# Substitutions in a minibinder against a Bacillales serine protease

The target was a serine protease from Bacillales: MNYFILSQDDRISNAVEPIGLAQVIKKELLTVERMEELEDIDRQFPVLNKHDNDYIDFIAKPIALLADPVKQLVEKYEPRLPIKPVILMEQAKLKQVLYWLIIPPQVACLSAQTEFHLDGTLKKLVIDEALAAPYTIFKIAGIKEDYLIVNIELAESILRRAFRGIRLLKVQTEGTWNATFSGTDCSISYN

The starting minibinder had this sequence: MEEVFKKIKEAYEKKGGKLTKKEVKDLLKELLTEEQYDIVKDSGKRVGNNRNFFIQLIKQYFNQ

Backbone model:
């Protein structure tokens, strides 16, 4: 099975940027154990004032935020995924836009083929397909990078809907069914 | 749309600022056509904690 990093399209230079979010919503709260603490937090944040803010469908930083159409799609694949509303406010224009934060599972799915630089950042990311198989959308335990991973079924569904501001980056896997070699666009069929 | 938002505000005030999932569902069915309800029904289940979340959900789809 193929896996992809769900990322923000950096070619959109005027993408909306929330201000103060990371100081209020710490990444440590984005776990099943601590997510109830989010209910006590006012999840409304101003955005950086830009001439023409683009309210793209996926915001990667400081935390992953989904526009409602993307959230609705993800929810169909993972109906039990914890999802919380967030409002972004462009005060100069009196504009507010609803986004959704998600709390995906942290999955210990690194293959032994994964390589790290001396500073602990990823040099080569390889997912163990068997360990990742139960999950549709997840994060990888044991890495510094805050990647959001989707499986091929969800990735294909995202691509068919022509959402704006999303890029999908293929991740190398180990244990690929019927694989005769490794690489992109190899023997794996979308049929 | 101002009448829809007024009803949403009144429902939250009557219930002390929060609605249950059933209360949100019933209110959406009262305020929206069946087609409109189908667009927002899954997201509507998650906005009961805060009136402003409910209002922004409606505005994004139906406030021209």
């Amino acid at each position: 099975m193929n896996y992809f990093i769900l990322s923000q399209d950096d070619r959109i230079s005027n993408a909306v940027e929330p201000i103060g979010l990371a100081q209020v919503i710490k990444k440590e709260l984005l776990t099943v154990e601590r997510m109830e603490e989010l209910e006590d937090i006012d999840r409304q944040f101003p955005v950086l004032n830009k001439h023409d803010n683009d309210y793209i469908d996926f915001i990667a930083k400081p935390i992953a935020l989904l526009a409602d159409p993307v959230k609705q799609l993800v929810e169909k694949y993972e109906p039990r995924l914890p999802i919380k509303p967030v409002i972004l406010m462009e005060q100069a224009k009196l504009k507010q836009v609803l986004y959704w934060l998600i709390i995906p599972p942290q999955v210990a799915c690194l293959s032994a083929q994964t390589e790290f630089h001396l500073d602990g950042t990823l040099k080569k990311l390889v997912i163990d397909e068997a360990l990742a198989a139960p999950y549709t959308i997840f994060k990888i335990a044991g890495i510094k990078e805050d990647y959001l991973i989707v499986n091929i079924e969800l990735a294909e569904s995202i691509l068919r809907r022509a959402f704006r501001g999303i890029r999908l980056l293929k991740v190398q896997t180990e244990g690929t069914w019927n694989a005769t070699f490794s690489g992109t666009d190899c023997s794996i069929s979308y049929n | 749309m101002e009448e829809v938002f007024k009803k949403i505000k009144e429902a939250y005030e009557k219930k002390g600022g929060k609605l249950t999932k059933k209360e949100v569902k019933d209110l959406l069915k009262e305020l929206l056509t069946e087609e409109q309800y189908d667009i927002v029904k899954d997201s509507g289940k998650r906005v009961g904690n805060n009136r402003n979340f409910f209002i922004q959900l409606i505005k994004q789809y139906f406030n021209q």

No experiments stand behind the structures or binding outcomes described here; all are computed predictions.

Mutant 1. R46->M was predicted to give a far worse binder. In the starting design, this helix 3 arginine formed a salt bridge with target E75, hydrogen-bonded to the backbone of target I83, and rested against target I83 and W100. With methionine, the binder could not be placed reliably, which suggested that a long nonpolar side chain was no replacement for arginine's charged tip.

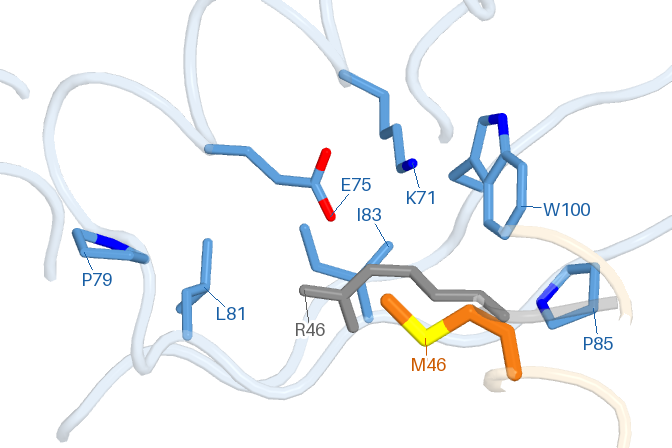
Binder R46->M near target K71, E75, I83 and W100, with the old side chain in gray, the new one in orange and target residues in blue. Each close-up shows one of several predicted models, with close polar atoms joined by dashes; the description keeps to bonds found in a majority of the models.

Mutant 2. Applied to the starting design, F53->K was predicted to be highly detrimental to binding. The phenylalanine, on helix 4, had lain against target P85 and I87. The lysine mutant yielded no trustworthy complex, plausibly because it offered a flexible, charged side chain to a nonpolar surface.

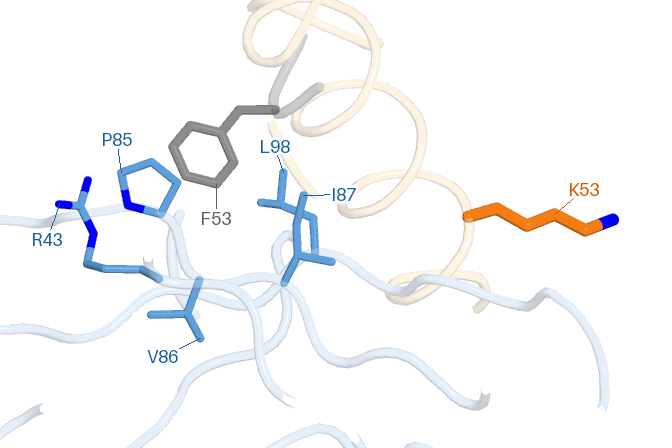
Binder F53->K, laid onto the earlier design's pose, near target P85, I87 and L98.

Mutant 3. For F53->I, predicted affinity was lower than for the parent sequence. Isoleucine kept the position hydrophobic, and the penalty was milder than with lysine, but the binding geometry was uncertain. Target P85 and I87 apparently suited a broad, flat ring better than a short, branched chain.

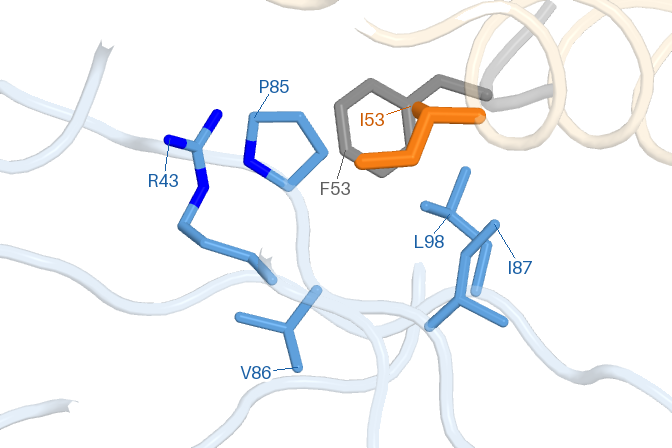
Binder F53->I beside target P85, V86 and I87.

Mutant 4. In the predictions, Y61->K seemed to bind more strongly than the parent sequence. The helix 4 tyrosine had hydrogen-bonded to target D68 and Q72, whereas lysine formed a salt bridge with D68. The charge pair presumably outweighed the loss of those bonds and of one between binder S43 and target D68. This mutant became the parent sequence.

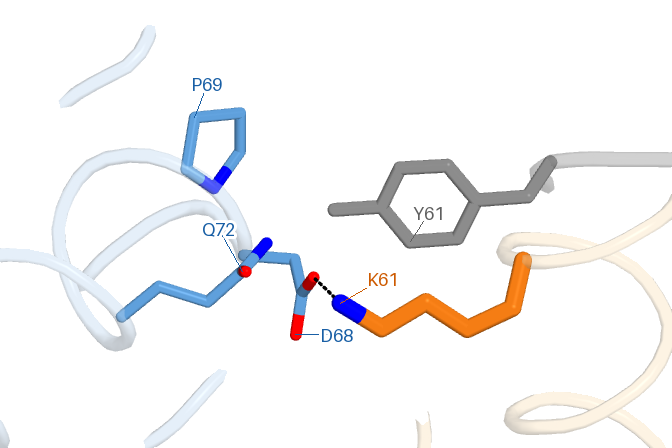
Binder Y61->K with target D68, P69 and Q72.

Mutant 5. S43->A made a much poorer binder in the predictions. The serine, on helix 3, had hydrogen-bonded to target K71 while touching target W100. Alanine left the binder without a well-defined placement. Because it lacks only the hydroxyl, the polar link to K71 was the likely missing ingredient.

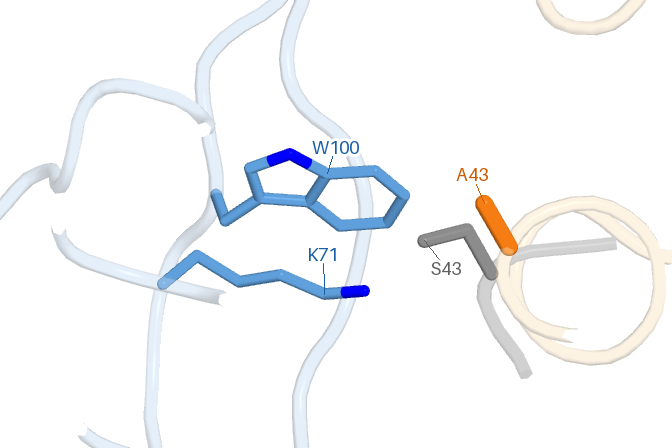
Binder S43->A next to target K71 and W100.

Mutant 6. Introducing F53->R was predicted to harm binding severely. In this parent sequence, the ring touched target R43 as well as P85 and I87. No dependable complex emerged with arginine, which probably both spoiled the nonpolar packing and brought a positive charge near target R43.

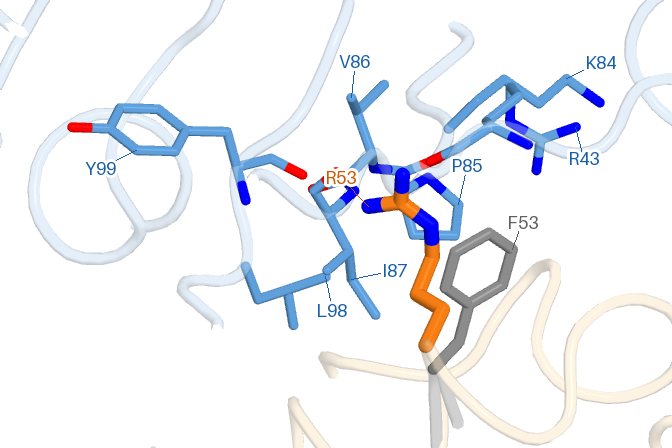
Binder F53->R, superimposed on the earlier design's pose, near target R43, P85 and I87.

Mutant 7. With R46->H, computed affinity fell far below that of the parent sequence, and the model could not settle on a bound arrangement. Histidine is shorter than arginine and mostly uncharged at neutral pH. Taken with the methionine result, this suggested that binder position 46 needed both reach and positive charge to engage target E75.

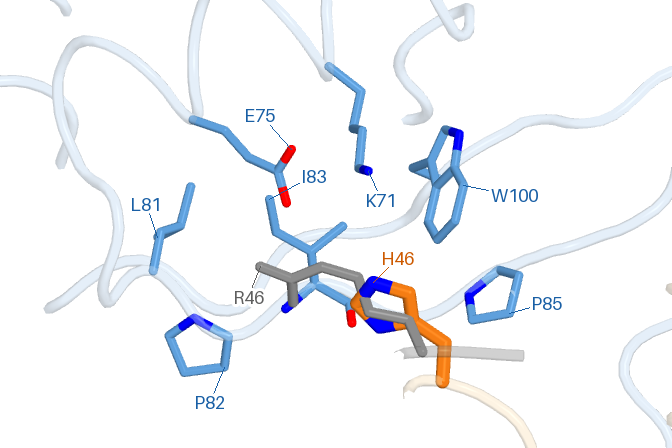
Binder R46->H among target K71, E75, I83 and W100.

Mutant 8. The modelled F53->M mutant appeared to bind much less strongly than the parent sequence. Its position on the target was too uncertain for new contacts to be read. Methionine, like isoleucine, is hydrophobic, so the result strengthened the inference that aromatic shape mattered against target P85 and I87.

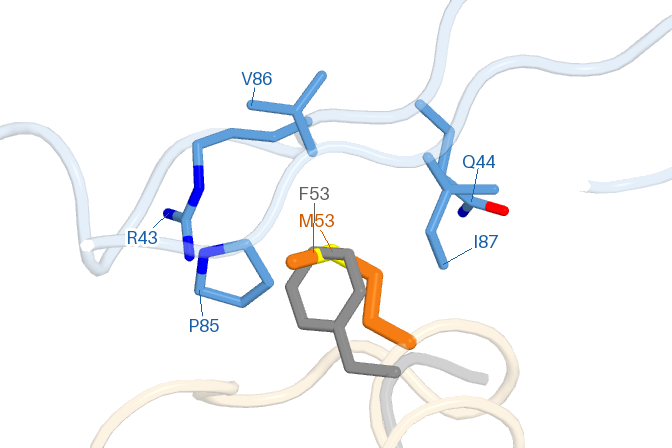
Binder F53->M alongside target R43, Q44, P85 and I87.

Mutant 9. S43->D was predicted to give a better binder. Serine's hydrogen bond to target K71 became a salt bridge, and the contact with target W100 remained. Elsewhere, binder F53 gained a contact with target Q44. The aspartate sat near the acidic target residues D68 and E75, and binder K61 now lay near target K71, but the gains apparently outweighed these repulsions. The substitution was carried forward with K61.

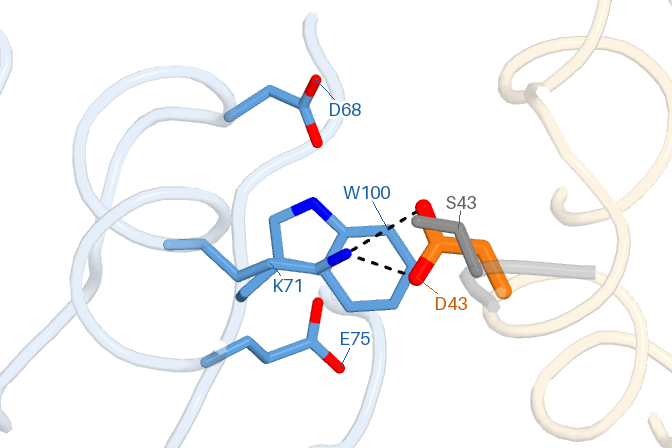
Binder S43->D with target D68, K71, E75 and W100.

Mutant 10. Applied to the new parent sequence, Q60->L was predicted to be very damaging to binding. The helix 4 glutamine had touched target V97 and L98 and hydrogen-bonded to the L98 backbone. Leucine, whose side chain cannot make that bond, leaned on target D68 instead. Binder R46 and N49 also lost their hydrogen bonds to the backbone at target I83 and E39, and binder N52 left target I87. The glutamine amide may have helped hold helix 4 in register.

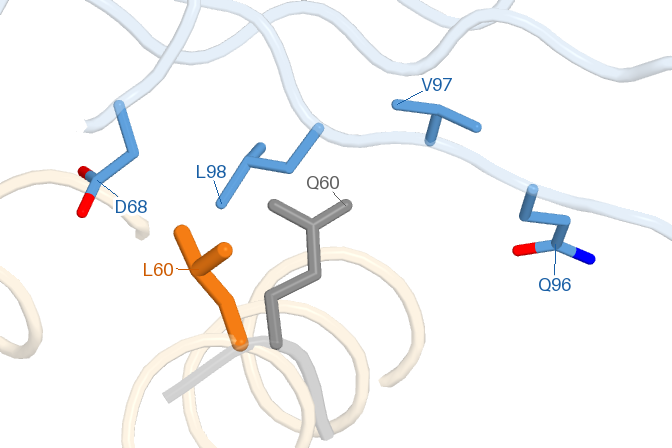
Binder Q60->L near target D68, V97 and L98.

Mutant 11. For L57->F, predicted affinity was lower than for the parent sequence. This helix 4 position traded leucine's contact with target L98 for a ring against target W100. Binder V47 and F53 gained packing, while the backbone bonds made by binder R46 and N49 disappeared, along with binder N52's contact with target I87. The bulkier ring may have shifted the fit unfavorably.

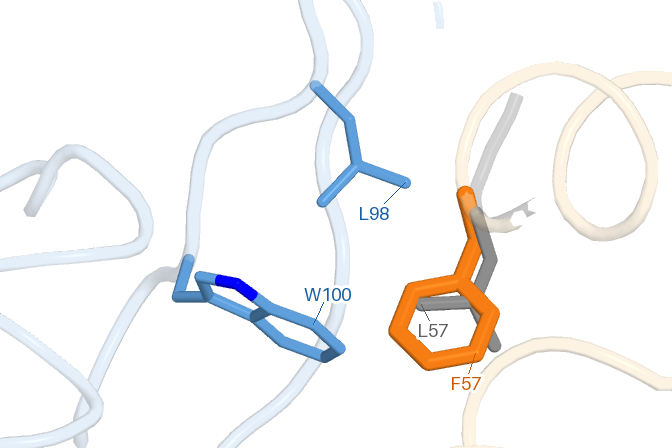
Binder L57->F beside target L98 and W100.

Mutant 12. As modelled, L19->M seemed to bind less strongly than the parent sequence. Neither side chain at this loop position made lasting contact with the target. Binder V47 reached target P85 and binder F53 reached target V86, while binder R46 lost its backbone bond and binder N52 parted from target I87. An indirect effect was possible, but the contacts did not clearly explain the decline.

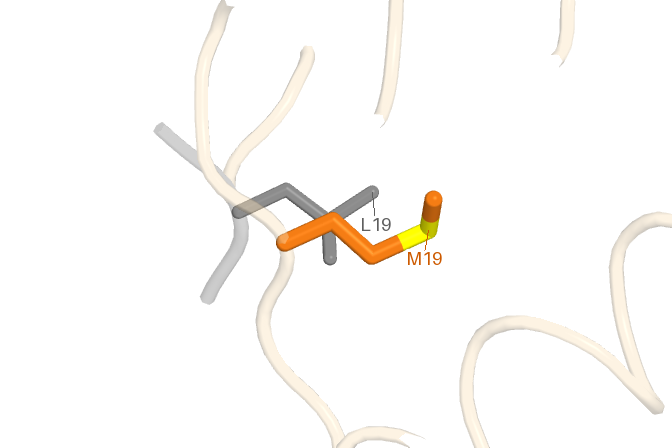
Binder L19->M, with no target residue close enough to draw.

Mutant 13. F5->L was predicted to be a neutral change. This helix 1 position had no persistent target contact before or after. Binder V47 and F53 gained packing, while binder R46 and N49 lost their backbone bonds and binder N52 left target I87. Similar shifts had accompanied poorer outcomes, so they were a weak guide on their own. The parent sequence was retained.

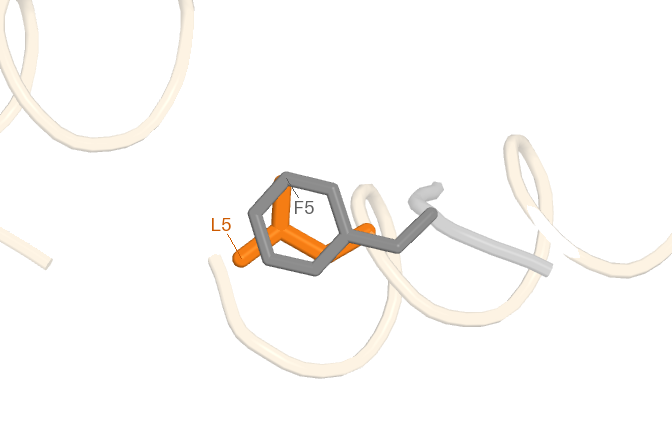
Binder F5->L, with no target residue within drawing distance.

Mutant 14. Introducing K18->R was predicted to leave binding about the same. The loop lysine had no consistent partner on the target, and arginine only grazed target E39. Keeping the same charge at the edge of the interface probably changed little, and the substitution was not kept.

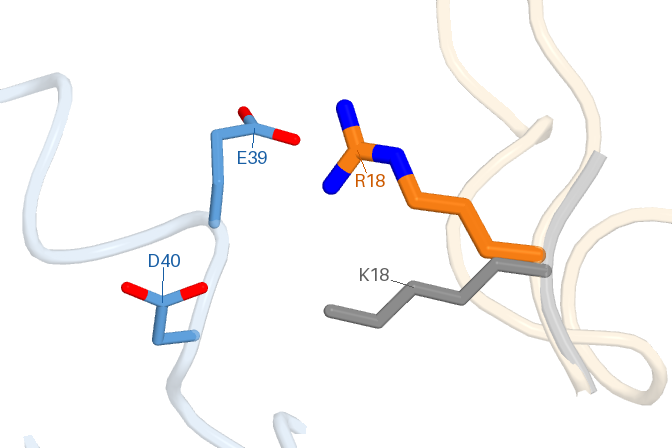
Binder K18->R near target E39 and D40.

Mutant 15. With N50->D, computed affinity was similar to that of the parent sequence. The loop asparagine had brushed target D42 and Q44, and aspartate brushed only Q44. Contacts elsewhere shifted as they had with F5->L. The new charge formed no salt bridge, consistent with a peripheral role, and the parent sequence stayed unchanged.

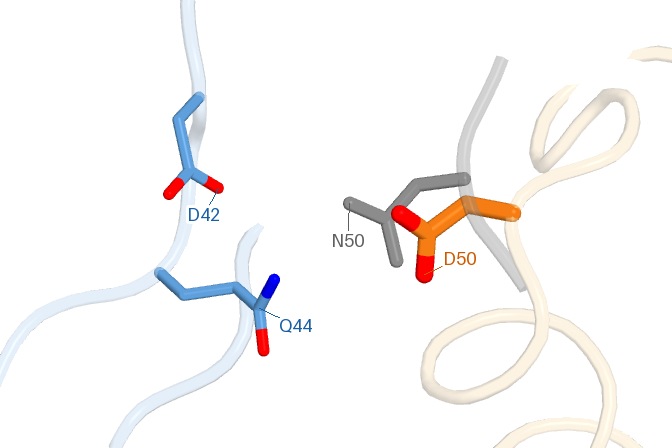
Binder N50->D next to target D42 and Q44.

Mutant 16. In the predictions, D43->Q appeared to bind far more weakly than the parent sequence. Aspartate had paired with target K71 and nestled against target W100, but with glutamine no reliable docking emerged. Lost charge was unlikely to be the whole cause, since neutral serine had been tolerated. Glutamine's extra length may have fitted poorly here.

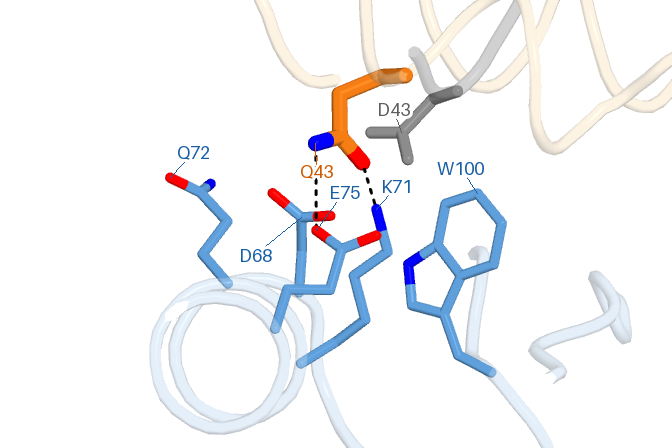
Binder D43->Q among target D68, K71, E75 and W100.

Mutant 17. F54->V was predicted to make a better binder. Neither residue at this helix 4 position touched the target steadily. Binder F53 gained contacts with target V86 and L98, and binder V47 with target P85, while binder R46 and N49 lost their backbone bonds and binder N52 left target I87. The same shifts had occurred in neutral mutants, so they did not explain the gain, which may have come from packing within the binder. This mutant became the parent sequence.

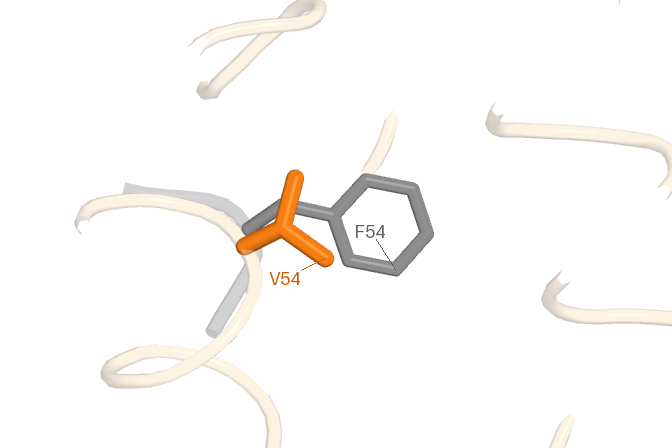
Binder F54->V, with no target residue near enough to show.

Mutant 18. Applied to that parent sequence, D43->H was predicted to be strongly detrimental to binding. A bulky, largely neutral ring replaced the carboxylate that had paired with target K71, and the bound arrangement became uncertain. Together, the variants at binder position 43 pointed to a need for a short side chain able to bond with that lysine.

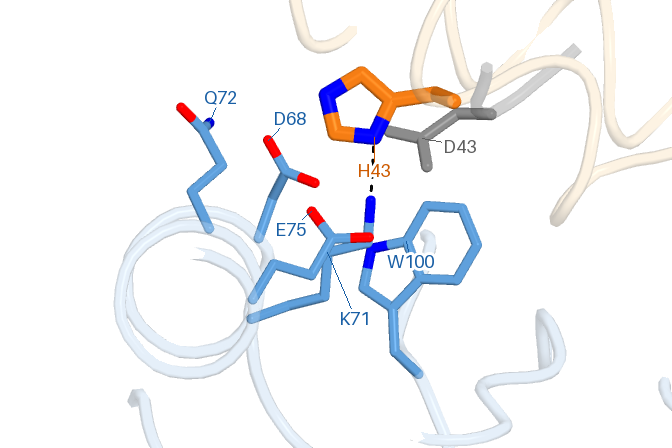
Binder D43->H beside target D68, K71, E75 and W100.

The best design overall carried S43->D/F54->V/Y61->K and was predicted to bind far better than the starting design, with a confidently modelled interface: MEEVFKKIKEAYEKKGGKLTKKEVKDLLKELLTEEQYDIVKDDGKRVGNNRNFVIQLIKQKFNQ

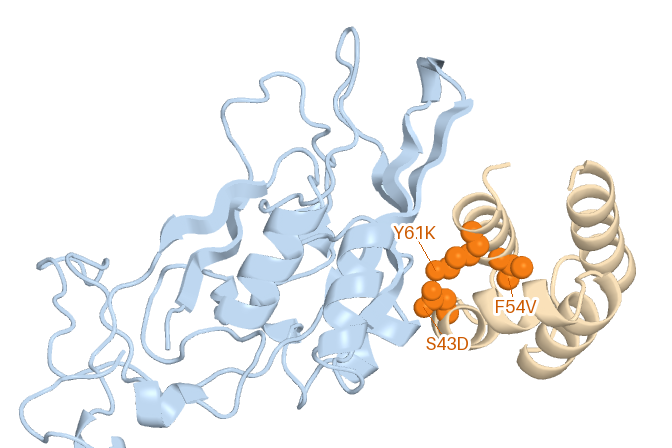
The whole final complex, with the target in pale blue, the binder in pale orange and the side chains that differ from the start as orange spheres.

On this target, the predictions favored complementary charges facing the helix that bears D68, K71 and E75. Binder K61 paired with target D68, binder D43 with target K71, and binder R46 with target E75, with D43 and R46 also resting on target W100. Position 43 favored a short polar side chain, aspartate above serine, while position 46 favored arginine's length and charge.

Against the target's strands, the predictions favored binder F53 as an aromatic anchor over target P85, V86, I87 and L98. They also favored leucine at binder position 57 against target L98, and glutamine at 60, which in the final model hydrogen-bonded to the target L98 backbone and to W100. Binder V47, N52 and Q56 completed the interface but were never varied. Away from direct contact, valine was preferred to phenylalanine at binder position 54.

The predictions argued against giving the binder alanine, glutamine or histidine at 43, methionine or histidine at 46, any of the nonaromatic residues tried at 53, phenylalanine at 57 or leucine at 60. They also disfavored methionine at 19, even though that position lay outside the interface.